The starting design is a 66-residue helical minibinder that lays its second and third helices against a non-specific lipid-transfer protein from Orchidaceae. All structures and binding outcomes here are computed, not measured.

Target: MPRASAAAMVAIVVVATLTSPPAGEALLTCPEVIGGYFLACLLYLQSGGPIPSACCRGLTNLLAAAQATVDRRAACSCLEMAVRGATEEVLRRAGLLPDRCNLSLPFVISPSTDCSL

Starting design: EEVEEEIEEILEKFEKKTKKGNRKKREELRKIMRRFLEMFKDDPEEFEFLKRSFLKFLEEEAEEEQ

Backbone model:
């Protein structure tokens, strides 16, 4: 009676190693963060005035999408890039967003933010 | 040429849908579009995603104005 266990075990292992998921890859991309979630906030940052409800809603949705650590770091990096070279006034407006939107952001929206924390 | 032409095309479509443009808001949008489209000009898929996002945003703004 032949035993089929050894050949089947080898085939299963080979398939499993070939289909291993990439580790630590973020699902959020910078175009998605900027254009899909943060665009209304960018208008507020540039022009001032009242904070649009779409801005607060976008930030709420971004936080919900960035629950994994890798996605939180990706969102942080994209927003840091989005405000790179911003004036002090723009950065001051960005600092108001968490309180004005009743949100707890895990990072500061600033070109000097350390997104690895 | 490529990024500036795309921006002008987007803004021309927006101007046709509104009777009165907010010139200050249009200039702020132009600055935003230029910055980010230039950032992704070498990545066609991401560039196109941003372009579509700007168009969608402007269409929603035009509808609210009406």
């Amino acid at each position: 009676m032949p035993r089929a266990s050894a050949a089947a075990m080898v085939a299963i292992v080979v398939v499993a190693t070939l289909t291993s998921p990439p580790a630590g890859e973020a699902l959020l991309t910078c175009p998605e963060v900027i254009g899909g979630y943060f665009l209304a906030c960018l208008l507020y940052l540039q022009s001032g005035g009242p904070i649009p409800s779409a801005c607060c809603r976008g930030l709420t949705n971004l936080l919900a999408a960035a629950q994994a650590t890798v996605d939180r770091r990706a969102a942080c990096s994209c927003l840091e890039m989005a405000v790179r070279g911003a004036t002090e006034e723009v950065l001051r407006r960005a600092g108001l967003l968490p309180d004005r939107c009743n949100l707890s952001l895990p990072f500061v929206i600033s070109p000097s933010t350390d997104c690895s924390l | 040429e490529e990024v500036e032409e795309e921006i002008e095309e987007i803004l021309e479509k927006f101007e046709k849908k509104t009777k009165k443009g907010n010139r200050k808001k249009r200039e702020e949008l132009r600055k935003i579009m230029r910055r980010f489209l230039e950032m992704f000009k070498d990545d066609p898929e991401e560039f196109e995603f941003l372009k579509r996002s700007f168009l969608k945003f402007l269409e929603e703004e035009a509808e609210e104005e009406q």

From helix 2, the binder's L29, I32 and F36 cover a hydrophobic patch made of the target's I34, L42, L43 and A82. From helix 3, F54 and F57 meet target L39, while binder F40, E46, F49 and L50 surround target P31. Each trial makes changes to the parent sequence, the best design so far, and is compared with it.

Trial 1. How would you characterise the predicted effect of F36M with F57W on binding?

Result: Very unfavourable; binding is expected to suffer greatly. In the parent, F36 rests against target I34, L42 and A82, and F57 against target L39, A40 and L43. The variant cannot be placed reliably. Losing one ring or enlarging the other may spoil the fit, but the two effects cannot be separated.

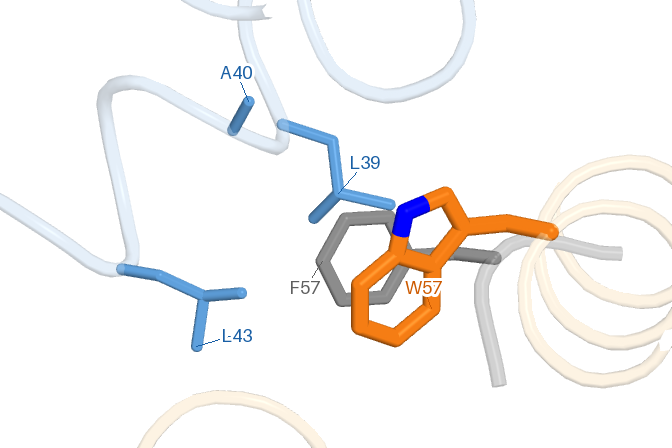
F57W overlaid on the parent's pose near target L39, A40 and L43, with the old side chain gray, the new one orange and target residues blue. These views use one predicted model apiece and draw its polar contacts as dashes; only those that persist from model to model count as bonds in the text.

Trial 2. What, is the predicted binding consequence of E46H?

Result: Decline, and a steep one. The glutamate on helix 3 touches target P31, and with histidine there no dependable pose emerges. That modest contact does not explain so large a loss.

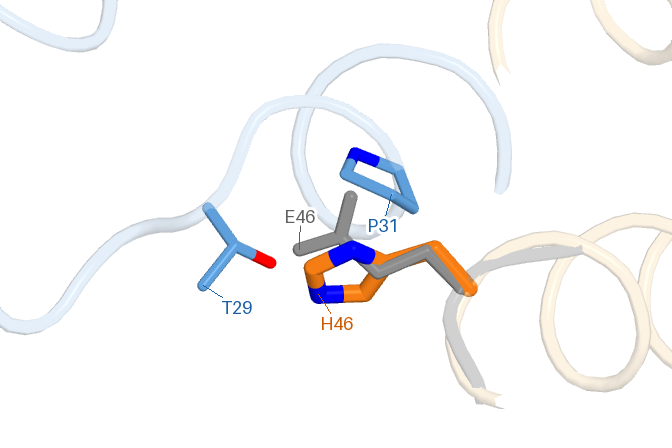
E46H overlaid on the parent's pose, beside target T29 and P31.

Trial 3. Suppose F40W and F49P were present. Would this become a poorer binder?

Result: Yes, a much poorer one is predicted. F40 lies against target C30 and P31, and F49 against target P31 and E32; the variant's placement is uncertain. Proline is the likelier culprit, since it removes a ring and tends to disrupt helices, though it is not tested alone.

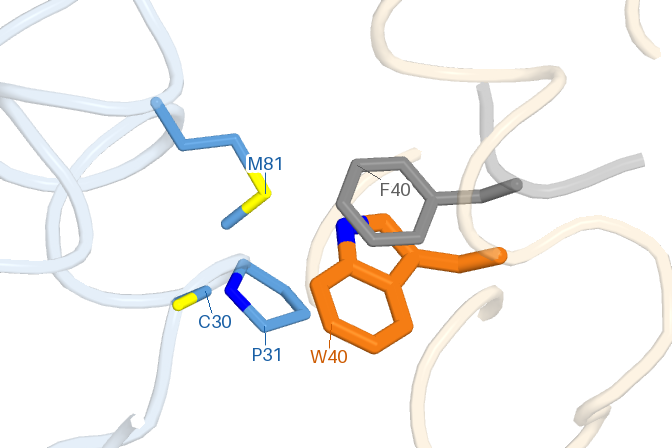
F40W with target C30, P31 and M81.

Trial 4. Do E28S, R35L and F57L together reduce binding?

Result: No, predicted binding holds. Serine keeps the glutamate's contacts with target Q46 and S47, while L35 gives up the arginine's faint touch on target Q46 and A82. L57 retains target L39 and A40 but not L43. Binder L29 also loses that leucine, while E61 gains it and F49 reaches target G35. With no net gain, the parent stays.

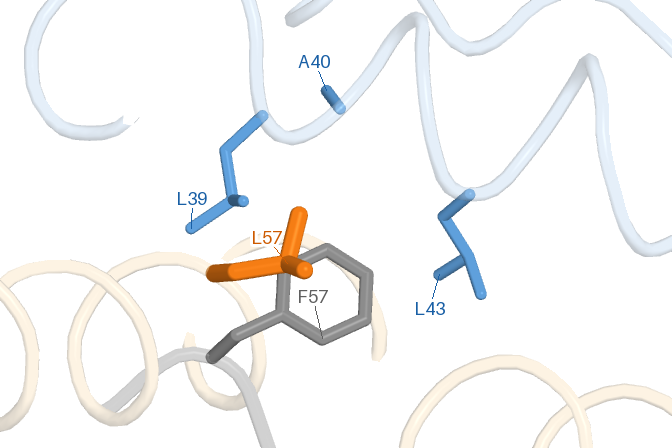
F57L with target L39, A40 and L43.

Trial 5. Is S53A deleterious to binding?

Result: No, it is predicted to be neutral. Alanine sits against target G35 just as serine does, so the hydroxyl appears dispensable here. The parent keeps its serine.

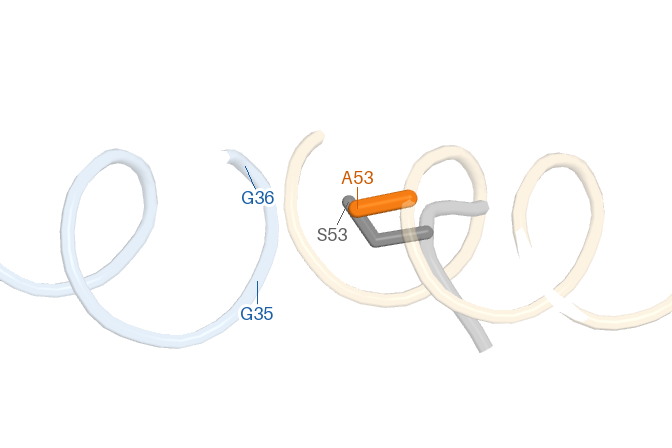
S53A with target G35 and G36.

Trial 6. Would I32F, R35N and S53L hurt how this binder sticks?

Result: Yes, they are predicted to hurt badly. I32 normally nestles against target L42, L43 and Q46, S53 faces target G35, and R35 only grazes the surface. No trustworthy pose remains. The bulkier side chains at 32 and 53 may hold the helices off the target.

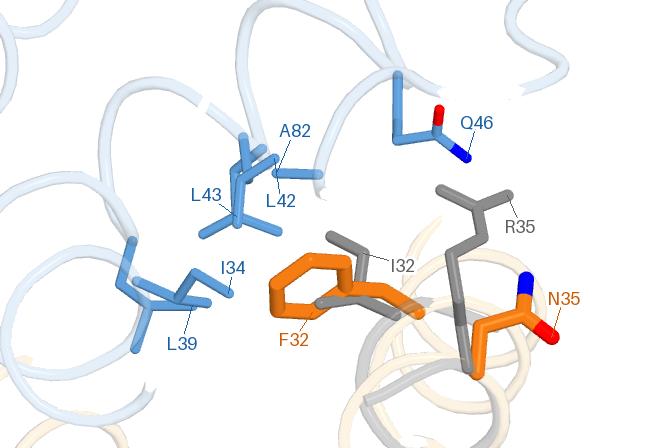
I32F and R35N overlaid on the parent's pose, with target I34, L39, L42, L43, Q46 and A82.

Trial 7. How would you characterise the predicted effect of E28A with L50M?

Result: Favourable; modelled binding improves. A28 keeps target Q46 but lets go of S47. M50 retains target P31 and extends to G35, and binder K25 now meets target L43. Flexible methionine may fill the space over the glycine better, and alanine favours helices, but neither earns sole credit. Both changes enter the parent sequence.

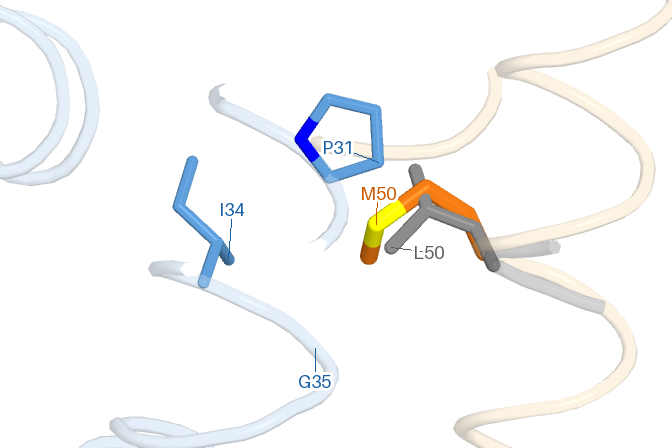
L50M with target P31, I34 and G35.

Trial 8. What, is the predicted consequence of R35S with S53V?

Result: Decline, by a wide margin. In the current parent, R35 hydrogen-bonds to the backbone of target M81, A82 and R84, where a helix ends. Serine is probably too short to do this, and branched valine may crowd target G35, which S53 touches. The variant has no reliable pose.

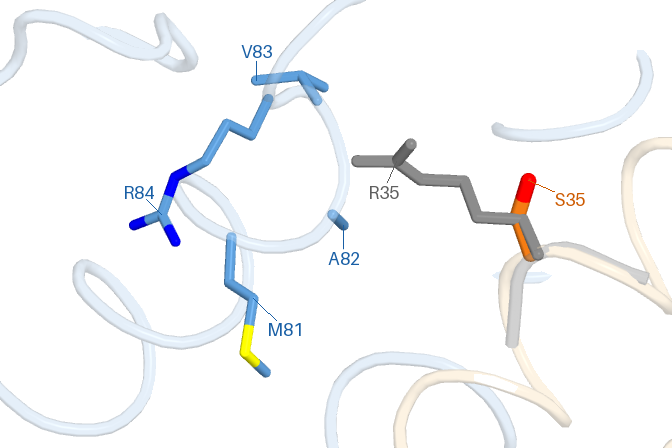
R35S overlaid on the parent's pose, with target M81, A82, V83 and R84.

Trial 9. Suppose A28N, R35W and E46L were present. Would this become a poorer binder?

Result: Yes, far poorer by prediction. The changes replace the side chains meeting target Q46, the backbone around A82, and P31, respectively. Tryptophan cannot mimic arginine's hydrogen bonding, but with no credible pose the cause remains open.

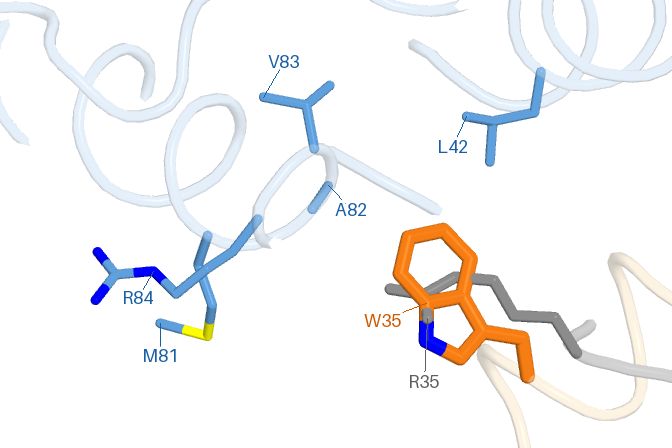
R35W with target L42, M81, A82, V83 and R84.

Trial 10. Do L29F and F49W together reduce binding?

Result: Yes, they reduce predicted binding. F29 adds target L39 to the leucine's contact with L43, and W49 keeps target P31 and E32. However, binder K25 loses target L43, F40 loses target C30, and R35 loses its bond to target M81. The larger rings seem to unsettle other contacts.

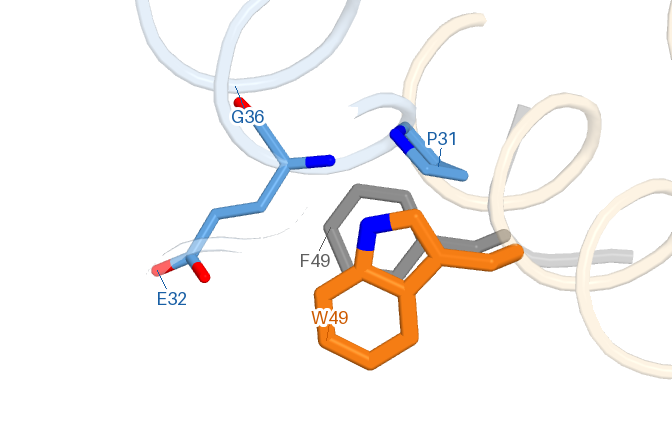
F49W with target P31, E32 and G36.

Trial 11. Is the combination of F40L and E46N deleterious?

Result: Yes, it is predicted to be severely so. The parent's F40 spans target C30, P31 and I34, and E46 also touches that proline. The variant cannot be positioned with confidence. Leucine may cover too little of this patch, although the asparagine could contribute.

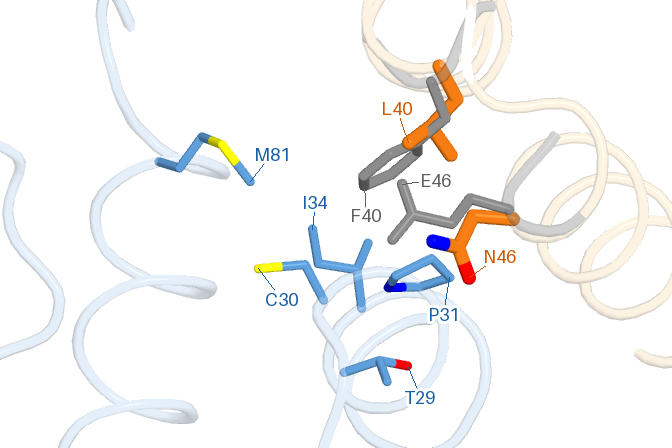
F40L and E46N overlaid on the parent's pose, with target T29, C30, P31, I34 and M81.

Trial 12. Would R35L, F40W and E46D hurt how this binder sticks?

Result: No, likely no real effect. L35 forfeits the arginine's backbone bonds, W40 keeps target C30 and P31 while trading I34 for M81, and D46 still touches target P31. So the arginine is not indispensable, and tryptophan can fit at 40, which strengthens the suspicion of proline in trial 3. The parent stays.

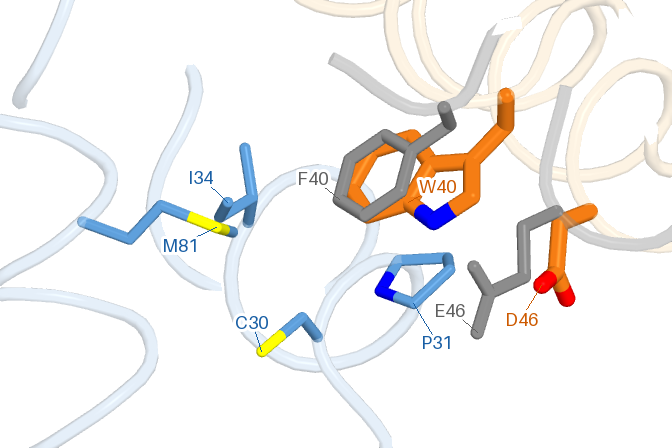
F40W and E46D with target C30, P31, I34 and M81.

Trial 13. How would you characterise the predicted effect of K25L with R35A?

Result: Strongly unfavourable; computed binding falls sharply, with no dependable pose. The changes remove the lysine touching target L43 and the arginine bonded to target M81, A82 and R84. Since leucine at 35 is tolerated in trial 12, lost hydrogen bonds are unlikely to be the whole explanation.

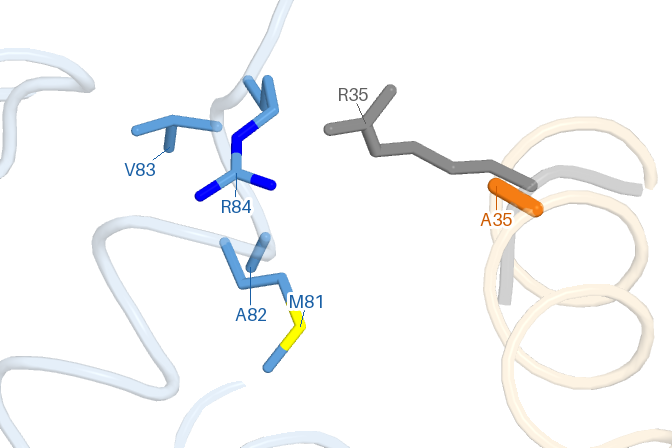
R35A with target M81, A82, V83 and R84.

Trial 14. What, is the predicted consequence of E61L?

Result: Improvement. The glutamate, late in helix 3, makes no lasting contact, whereas leucine lightly brushes target L43. A nonpolar side chain plausibly suits the rim of this hydrophobic patch, though so faint a contact may not explain the whole gain. E61L is carried forward.

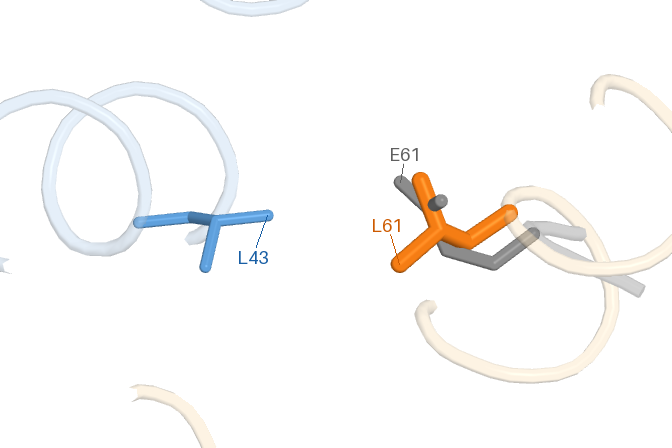
E61L with target L43.

Trial 15. Suppose R35K were present. Would this become a poorer binder?

Result: No, it is predicted to be about as good as before. Lysine keeps the backbone bonds to target A82 and R84 but not M81. Another long, positive donor seems adequate here, and the parent retains arginine.

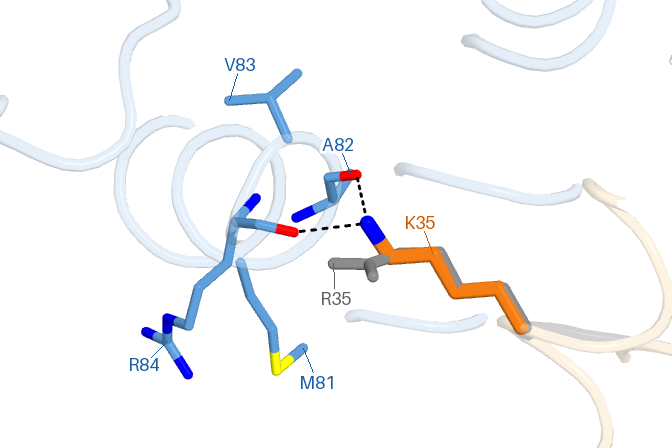
R35K with target M81, A82, V83 and R84.

Trial 16. Do E1S, I32L and F57L together reduce binding?

Result: No, they greatly increase predicted binding. Position 1 stays off the interface. L32 preserves contact with target L42, L43 and Q46, and L57 with target L39, A40 and L43. Binder A28 gains target S47, F49 gains target G36, and S53 hydrogen-bonds to the backbone of target G35, while L29 loses target L43 and F40 loses target I34. The leucines may let the helices seat more snugly, but no change is isolated, and F57L brings no gain in the combination of trial 4. All three enter the parent sequence.

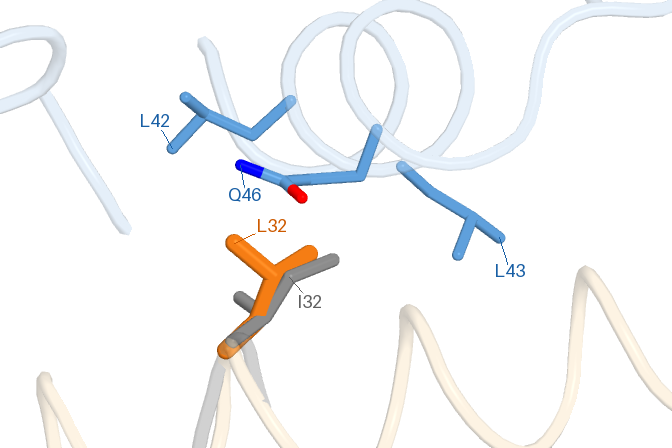
I32L with target L42, L43 and Q46.

Trial 17. Is the combination of K25L and E64L deleterious?

Result: Yes, it is predicted to be. L25 still touches target L43. In the parent, E64 lies against target P52 and S53 and hydrogen-bonds to that serine's side chain and the backbone of target S53 and A54. L64 loses all of this, and binder E60 loses target A54. The likely cost is the carboxylate, which suits the exposed amide groups at the start of a target helix.

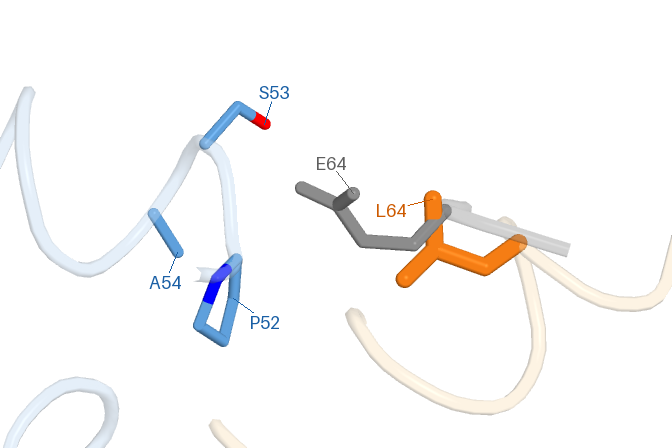
E64L with target P52, S53 and A54.

Trial 18. Would A28Y, F40I and E60L hurt how this binder sticks?

Result: Yes, they are predicted to hurt, and the pose shifts. Y28 keeps target Q46, trades S47 for G85 and A86, and bonds to the backbone of target A82. I40 keeps target P31 but loses C30, and L60 moves from target A54 to L43. Binder L32 leaves target L43 and Q46 for A82. Binder R35 rests against target M81, loses its bond to A82 and approaches the like charge of target R84. The new contacts apparently do not repay this disruption.

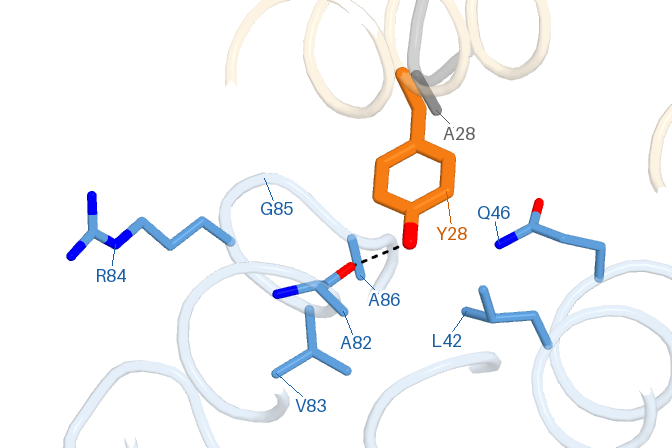
A28Y, with the parent overlaid on the new pose, beside target L42, Q46, A82, V83, R84, G85 and A86.

Trial 19. How would you characterise the predicted effect of E46H in the current parent?

Result: Neutral; modelled binding is essentially unaltered. Histidine keeps the contact with target P31, while binder F49 gains target G35 and F40 loses target C30. The same change is very costly in trial 2, so its effect depends on the surrounding sequence, perhaps because the interface is now better supported elsewhere. The parent stays.

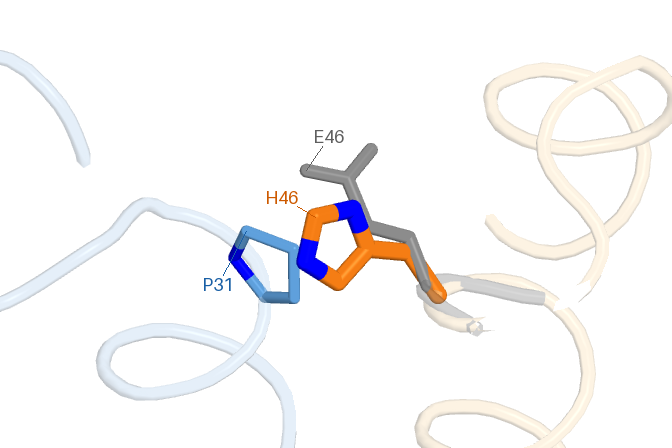
E46H with target P31.

The best design overall comes from trial 16 and carries E1S, E28A, I32L, L50M, F57L and E61L. It is predicted to bind far better than the start, with a confidently modelled interface.

Final design: SEVEEEIEEILEKFEKKTKKGNRKKREALRKLMRRFLEMFKDDPEEFEFMKRSFLKLLEELAEEEQ

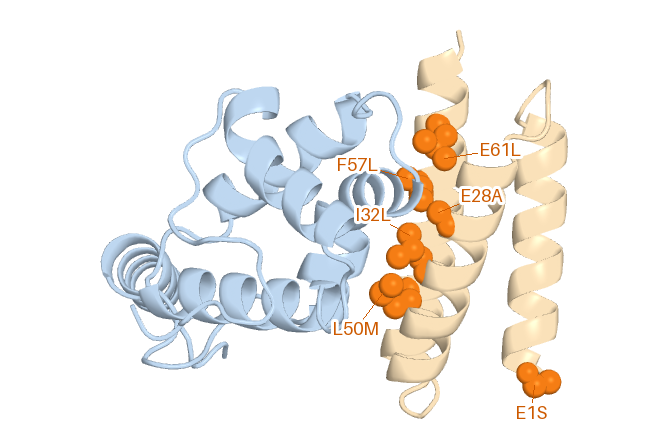
The final complex, with the target pale blue, the binder pale orange and side chains that differ from the start as orange spheres.

For this target, the predictions favour a close-fitting hydrophobic core. Binder L32, F36, F54 and L57 cover the region around target L39, L42 and L43, with leucine at 61 on its rim. Around target P31, they favour an aromatic ring at binder position 40, phenylalanine at 49 and methionine at 50. Small residues suit binder positions 53, facing target G35, and 28, facing target Q46. At the edges, the predictions favour glutamate at 64 for the backbone of target S53 and A54, and arginine or lysine at 35 for the backbone around target A82, although leucine can be tolerated there.

The features to avoid, inferred mostly from combined changes, are larger rings at binder positions 28, 29, 32, 49 and 57, anything bulkier than serine at 53, loss of the ring at 36 or 40, proline within helix 3, and a nonpolar replacement for E64.